# Substitutions in a nanobody designed against an HTH iclR-type domain

The target was an HTH iclR-type domain-containing protein from Actinomycetes.

Target sequence: MTTDRPDDVGLRARQPKAVRSALAVLEEVARCGPGVTGLEVSRNLGLPKATTYRLLNLLVEDEYLVRLPDLSGFALGRKVELLVQLSGVGGSRPGSPRDRI

Starting nanobody, numbered sequentially rather than by an antibody scheme: EVQLLESGGGEVQPGGSLRLSCAASGFTFSSAYMSWYRQAPGKQREWVSTISDDGTTAYAESVKGRFTISRDNAKNTLYLQMSSLRAEDTAVYYCARGFLGVPSRDPEGDDVWGQGTLVTVKP

The two are predicted to dock like this:
Amino acid sequence: MTTDRPDDVGLRARQPKAVRSALAVLEEVARCGPGVTGLEVSRNLGLPKATTYRLLNLLVEDEYLVRLPDLSGFALGRKVELLVQLSGVGGSRPGSPRDRI
Amino acid sequence: EVQLLESGGGEVQPGGSLRLSCAASGFTFSSAYMSWYRQAPGKQREWVSTISDDGTTAYAESVKGRFTISRDNAKNTLYLQMSSLRAEDTAVYYCARGFLGVPSRDPEGDDVWGQGTLVTVKP
Repeated sequence: MTTDRPDDVGLRARQPKAVRSALAVLEEVARCGPGVTGLEVSRNLGLPKATTYRLLNLLVEDEYLVRLPDLSGFALGRKVELLVQLSGVGGSRPGSPRDRI
Repeated sequence: EVQLLESGGGEVQPGGSLRLSCAASGFTFSSAYMSWYRQAPGKQREWVSTISDDGTTAYAESVKGRFTISRDNAKNTLYLQMSSLRAEDTAVYYCARGFLGVPSRDPEGDDVWGQGTLVTVKP
């Protein structure tokens, strides 16, 4: 039976686990494709269900994810798409329609 | 205590209609995703329909067009209006609350369950 090696407290403070977990959740939704469920994300990442669901809800609130309208699961949200377009990696620029009603 | 109580089940002829109710207590009903599931004898529990907190609905293909899920947040009650009932709709029907408001069509994604109400469609 091995106990976790005690890591330097400074190393843990420099790598916030919550941020890495949120990014892992976002990346897992991208990897699985539209319709991945919260249960699938939790299982695939080995994160507790409550932790996973809280992160999914936060990412939806911030528009990194979206709930599909058929309520089957999650997909990447508009903010991810915008970030890719702003970076220029996709070779396309976002359309800029005039503000209208 | 968080509780869900189904009612409205019974016997009905093929082609008939029935309205199920699920009375909720002990939580903020208006913020919850709510679902109906059903379980026929010898079968696994299957998803029937879900309604989100904002009223978005989804249905299993086998009931689409015949069943309507709705909610009354003032009465803390979930409904399932069933029409054009068929023998294969015979099952115990359960209402359930989605864990932390995350949508799931899988019973493992729900954290509170009612005891069920039996719907029998007579041949």

All structures and binding effects described here were predicted by computation, and none was measured in an experiment.

## Variant 1: Ser52→Tyr/Gly101→Gln/Glu108→Arg

Ser52→Tyr/Gly101→Gln/Glu108→Arg ranked lower than the starting design, which remained the incumbent, or best design so far. Originally, Ser52 in the binder's CDR2 loop rested against target Leu71. In CDR3, Gly101 grazed target Asn57 and Arg67, while Glu108 lay against target Leu39 and made a backbone hydrogen bond to Lys49. The variant could not be placed reliably on the target. Added bulk or a positive charge near Lys49 may have been responsible.

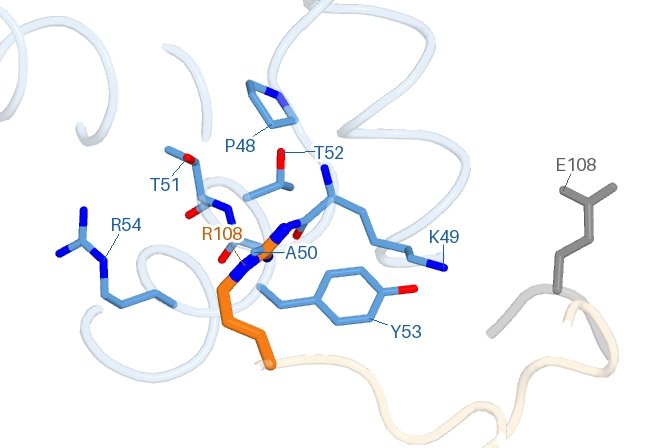
Glu108→Arg overlaid on the earlier design's pose, with the old side chain in gray, the new one in orange and target residues, including Lys49, Ala50 and Tyr53, in blue. Dashes in these pictures mark polar contacts in a single prediction; a bond that most other predictions lack is treated as absent in the text.

## Variant 2: Ala58→Gly/Phe99→Met/Val102→Met

Ala58→Gly/Phe99→Met/Val102→Met was expected to hurt binding and was not kept. In the incumbent, Ala58 touched target Asp70 and Leu71, Phe99 covered target Lys49, Ala50 and Tyr53, and Val102 sat against target Tyr53 and Phe74. No dependable arrangement emerged for the variant. Although methionine is hydrophobic, its flexible chain may have fitted less well than a ring or a compact branch, and the loss of the Ala58 methyl could also have contributed.

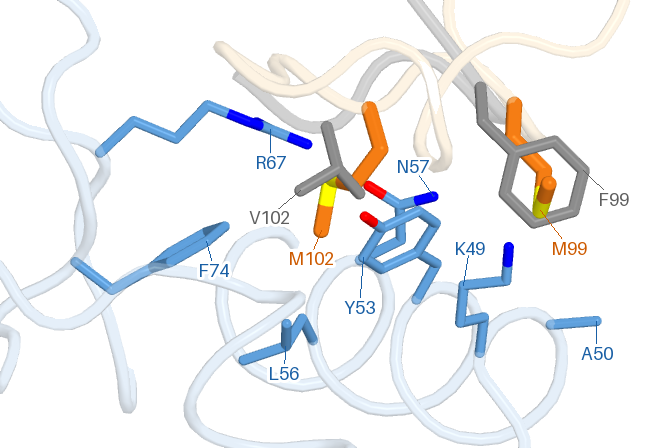
Val102→Met and Phe99→Met, with target residues including Lys49, Ala50, Tyr53 and Phe74.

## Variant 3: Val102→Asn/Arg105→Lys/Glu108→Met

With Val102→Asn/Arg105→Lys/Glu108→Met, the nanobody ranked below the incumbent. Binder Arg105 had formed a salt bridge with target Asp70, hydrogen-bonded to its backbone and leaned on Ser72. Lysine kept the charge but lacked arginine's broad array of hydrogen-bond donors. Asn102 put a polar amide where valine had met aromatic rings, and Met108 removed an acid near target Lys49. Any of these could have mattered, but the modelled complex was too uncertain to show the new contacts.

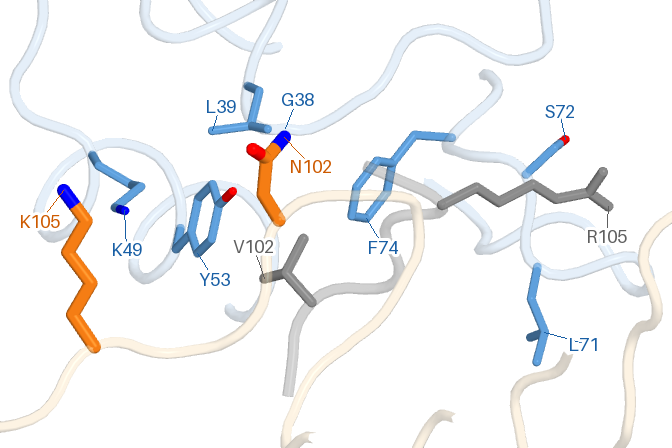
Val102→Asn and Arg105→Lys superimposed on the earlier design's pose, with target Tyr53, Leu71, Ser72 and Phe74 among the residues drawn.

## Variant 4: Phe99→Glu/Gly101→Asn

Phe99→Glu/Gly101→Asn ranked higher and became the incumbent. Binder Glu99 gave up the contact that phenylalanine had made with target Ala50, stayed against Tyr53 and formed a salt bridge with Lys49 on the same helix. Binder Asn101, like the glycine before it, only brushed target Asn57 and Arg67.

Elsewhere, binder Tyr33 lost its hydrogen bond to target Arg67, and binder Arg105 lost its salt bridge with target Asp70. The new charge pair was chemically reasonable, but the gain could not be assigned to either substitution alone.

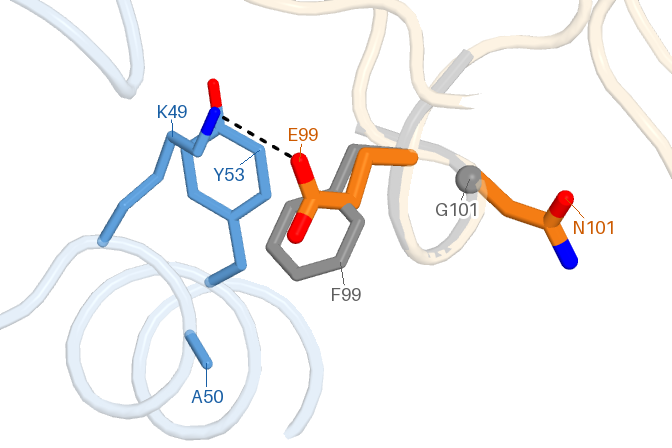
Phe99→Glu and Gly101→Asn, with target Lys49, Ala50 and Tyr53.

## Variant 5: Glu99→Asp/Leu100→Tyr/Glu108→Asp

A lower ranking followed Glu99→Asp/Leu100→Tyr/Glu108→Asp, and the incumbent stood. Binder Asp99 preserved the salt bridge with target Lys49 and the contact with Tyr53. Binder Tyr100 matched leucine's contacts with target Ala50 and Tyr53 and its backbone hydrogen bond to Asn57. Binder Asp108 kept the backbone hydrogen bond to Lys49 but no longer reached target Leu39, and binder Pro103 came away from target Leu71. Reduced packing on these leucines was a plausible cause.

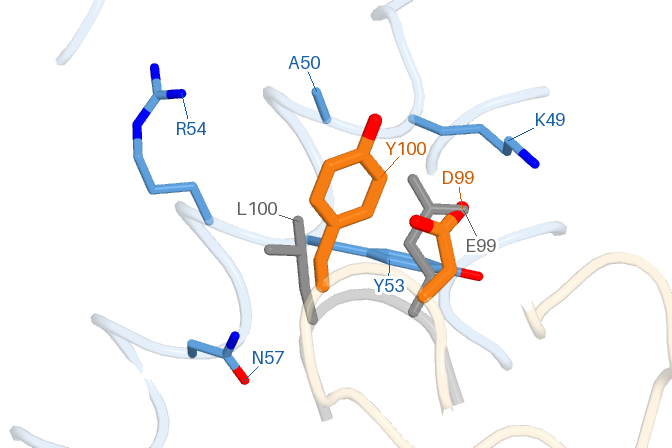
Leu100→Tyr and Glu99→Asp, with target Lys49, Ala50, Tyr53, Arg54 and Asn57.

## Variant 6: Gly98→Glu

The single substitution Gly98→Glu ranked far lower than the incumbent. Gly98, at the start of the binder's CDR3, had no persistent contact with the target, and the variant had no well-defined binding position. Contacts therefore did not explain the drop. An effect on loop shape or charge in this particular sequence background was possible.

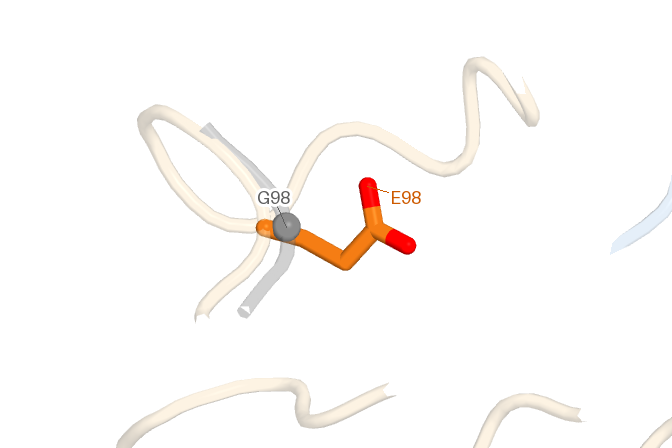
Gly98→Glu, with no target residue near enough to be drawn.

## Variant 7: Glu99→Ile/Asn101→Tyr

Glu99→Ile/Asn101→Tyr was expected to hurt binding severely and was discarded. Isoleucine could not reproduce the salt bridge from binder Glu99 to target Lys49, and tyrosine added a large ring where binder Asn101 had skimmed target Asn57 and Arg67. Crowding at 101 or a poor fit of the branched side chain at 99 remained conjecture, because the variant's placement was unreliable.

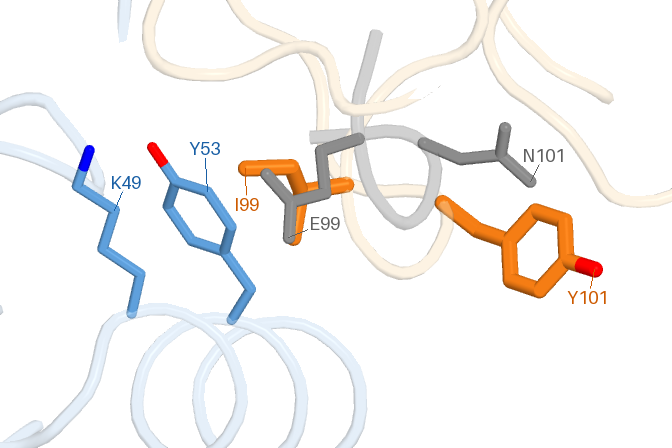
Glu99→Ile and Asn101→Tyr, with target Lys49 and Tyr53.

## Variant 8: Glu99→Leu/Leu100→Gly/Arg105→Leu

The variant carrying Glu99→Leu/Leu100→Gly/Arg105→Leu ranked far below the incumbent. It removed the acid paired with target Lys49, the leucine side chain lying on target Ala50 and Tyr53, and the arginine bonded to the backbone of target Asp70. No credible complex was obtained. The loop may have lost too much support at once, with glycine also making it more flexible.

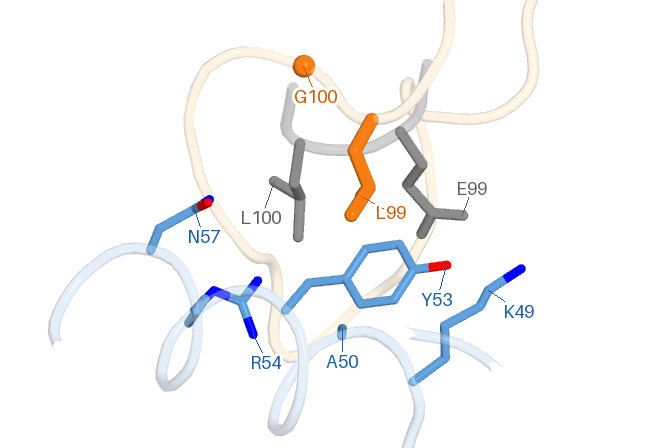
Glu99→Leu and Leu100→Gly mapped onto the earlier design's pose, with target residues including Lys49, Ala50, Tyr53 and Asn57.

## Variant 9: Asp106→Glu

Asp106→Glu was expected to help binding and was carried forward. Binder Asp106 had rested on target Leu39, and glutamate kept that contact while adding a salt bridge with target Arg43. Since the charge was unchanged, the extra methylene probably supplied the reach needed to meet the arginine, about one helical turn from Leu39. The gain came even though binder Pro103 lost its packing against target Arg67.

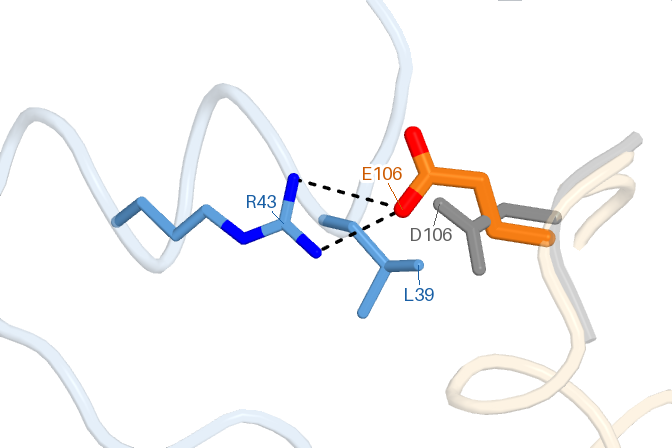
Asp106→Glu, with target Leu39 and Arg43.

## Variant 10: Ser31→Lys/Gly55→Ser

Ser31→Lys/Gly55→Ser ranked about level with the incumbent and was not adopted. Neither binder position, 31 in CDR1 or 55 in CDR2, engaged the target consistently before or after substitution. This suggested that both lay outside the working interface.

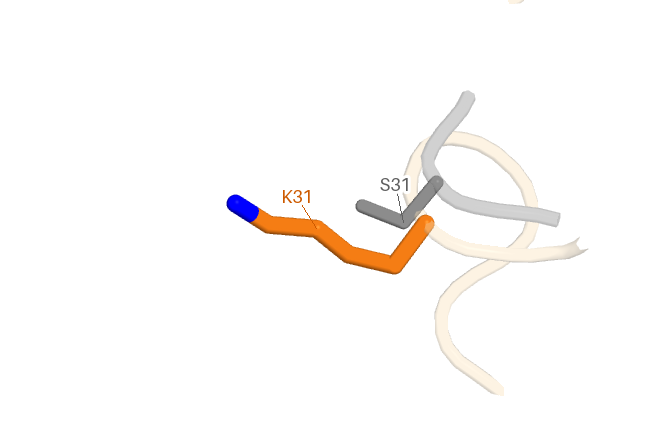
Ser31→Lys, with no target residue close enough to appear.

## Variant 11: Ala32→Ser/Gly98→Glu/Asp110→Ala

Together, Ala32→Ser/Gly98→Glu/Asp110→Ala ranked higher, and all three entered the incumbent. None of these binder residues held a lasting target contact in either form. Elsewhere, binder Ser104 settled against target Leu39, while binder Ser52 eased away from target Leu71.

Direct contacts did not explain the gain, which may have come from a shift in loop shape. Gly98→Glu had ranked far lower by itself in variant 6, so its effect apparently depended on the surrounding sequence. Removing Asp110 might have offset the added negative charge, although Ser32 and Glu106 also distinguished this design from that one.

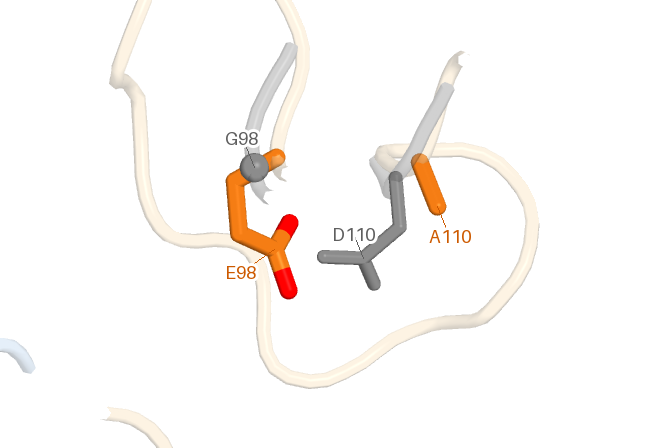
Asp110→Ala and Gly98→Glu, with no target residue within drawing range.

## Variant 12: Glu99→Phe

The reversion Glu99→Phe left the ranking essentially unchanged, and the incumbent retained glutamate. Binder Phe99 exchanged the salt bridge for packing against target Lys49 and Ala50, while still touching Tyr53. Lysine offers both a charged tip and a hydrocarbon stem, which may explain why an acid and an aromatic ring served about equally well. The result also cautioned against crediting the gain in variant 4 to Glu99 alone.

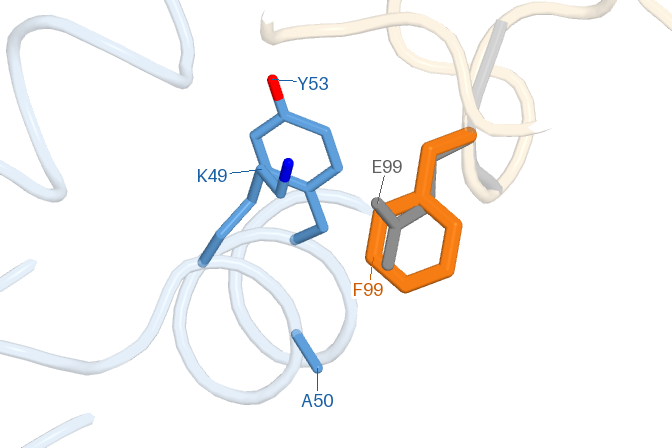
Glu99→Phe, with target Lys49, Ala50 and Tyr53.

## Variant 13: Glu99→Met/Ser104→Asp/Arg105→Thr

Glu99→Met/Ser104→Asp/Arg105→Thr ranked much lower than the incumbent. Binder Met99 lay against target Lys49 and Tyr53 without a salt bridge. Binder Asp104 kept serine's contact with target Leu39 and added hydrogen bonds to Thr37, Tyr53 and the Leu39 backbone. Binder Thr105, however, lost arginine's hydrogen bond to the target Asp70 backbone and its contact with Ser72.

Threonine was probably too short to reach that target loop, though its share of the decline was not isolated. Additional hydrogen bonds were evidently no guarantee of a higher rank.

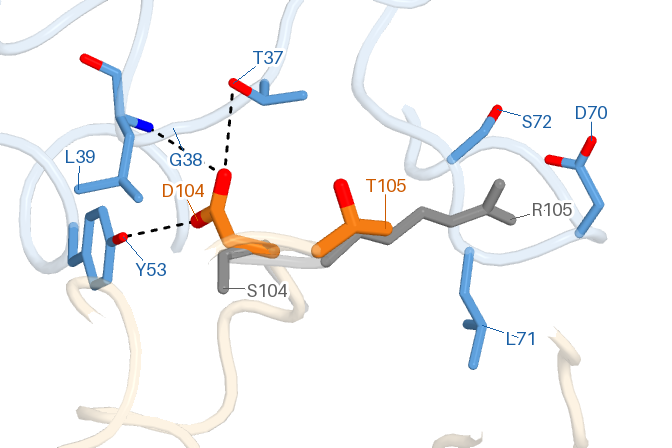
Ser104→Asp and Arg105→Thr, with target residues including Thr37, Leu39, Tyr53, Asp70 and Ser72.

## Variant 14: Asn101→Ser/Val102→Thr

The pair Asn101→Ser/Val102→Thr was expected to hurt and was not retained. By this stage the incumbent's Asn101 made a backbone hydrogen bond to target Arg67, whereas Ser101 made only glancing contact. Binder Thr102 still met target Tyr53 and Phe74, but carried a hydroxyl in place of a valine methyl. The lost bond, the added polarity against aromatic rings, or both could have accounted for the result.

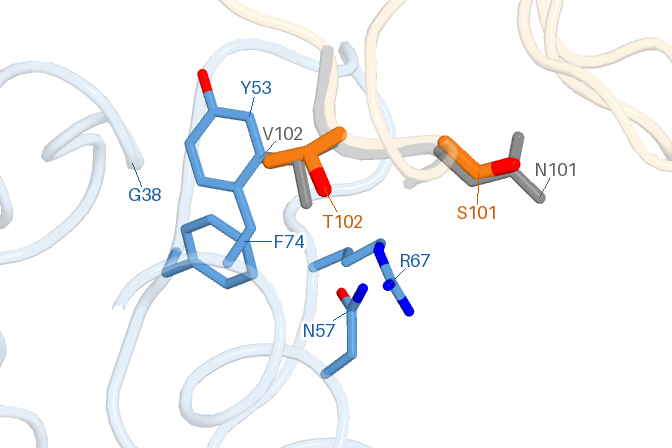
Val102→Thr and Asn101→Ser, with target residues including Tyr53, Asn57, Arg67 and Phe74.

## Variant 15: Ser52→Asp/Gly109→Val

Introducing Ser52→Asp/Gly109→Val ranked the design far below the incumbent. Binder Ser52 had been at the edge of contact with target Leu71, as had binder Gly109 with target Leu39, Lys49 and Tyr53. The variant's position on the target was unresolved. A charge beside leucine may have been unfavorable, or valine may have lacked the room or backbone freedom available to glycine.

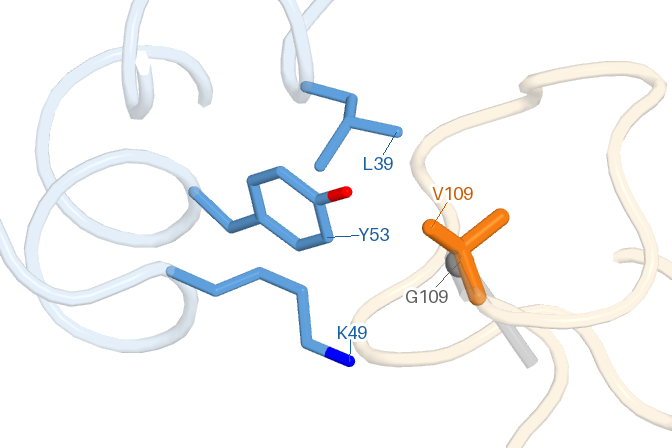
Gly109→Val, with target Leu39, Lys49 and Tyr53.

## Variant 16: Glu108→Trp/Gly109→Trp

Glu108→Trp/Gly109→Trp was expected to hurt binding greatly, leaving the incumbent in place. Binder Glu108 by then formed a salt bridge with target Arg43, alongside its contact with Leu39 and backbone hydrogen bond to Lys49. Tryptophan could not supply that charge, and adjacent indole rings may have overfilled the space around binder Gly109. No trustworthy model of the complex was available to confirm either explanation.

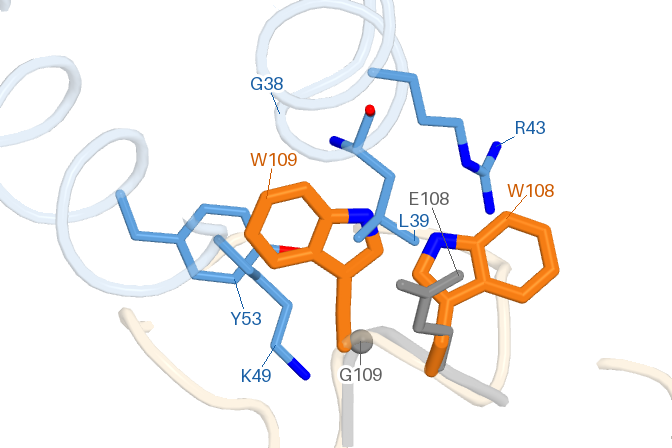
Gly109→Trp and Glu108→Trp overlaid on the earlier design's pose, with target residues including Leu39, Arg43, Lys49 and Tyr53.

## Final design: Ala32→Ser/Gly98→Glu/Phe99→Glu/Gly101→Asn/Asp106→Glu/Asp110→Ala

The best design overall was variant 11, which also carried the substitutions of variants 4 and 9. It ranked far higher than the starting nanobody, and its interface was predicted with confidence.

Final sequence: EVQLLESGGGEVQPGGSLRLSCAASGFTFSSSYMSWYRQAPGKQREWVSTISDDGTTAYAESVKGRFTISRDNAKNTLYLQMSSLRAEDTAVYYCAREELNVPSREPEGADVWGQGTLVTVKP

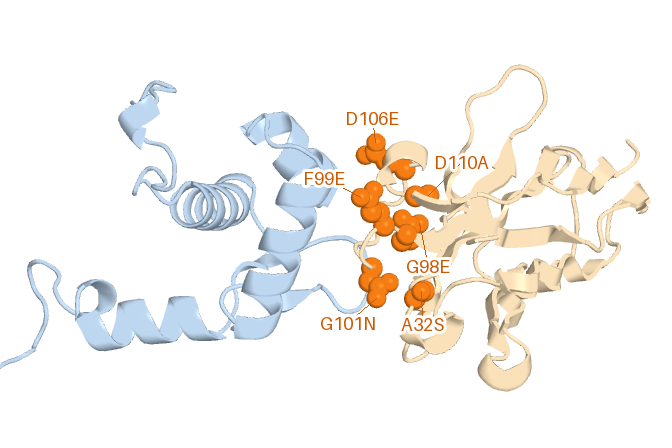
The whole final complex, with the target in pale blue, the binder in pale orange and side chains that differ from the start as orange spheres.

## What the predictions favored

CDR3 carried most of the modelled interface, supported by CDR2 residues Thr50, Thr56 and Ala58 around target Leu71. The predictions favored long acidic side chains at binder positions 106 and 108, where glutamates could lie on target Leu39 and reach Arg43. Only the advantage at 106 was isolated by a single substitution. Binder position 99 accepted either glutamate or phenylalanine against target Lys49 and Tyr53.

The best designs kept hydrophobic Leu100 and Val102 on target Tyr53, with the valine also meeting Phe74. The final binder placed Pro103 on target Leu71, Ser104 on target Leu39 and the long Arg105 side chain at the target's Asp70 backbone. Backbone hydrogen bonds linked binder positions 100 and 101 to target Asn57 and Arg67, respectively.

The predictions disfavored binders with polar residues at 102, replacements for Arg105 or Glu108, or added bulk at 109, as well as those with glutamine or tyrosine at 101, although all these cautions came from combined substitutions. Positions without direct contacts also mattered, and glutamate at 98 appeared in a favored design only alongside other changes.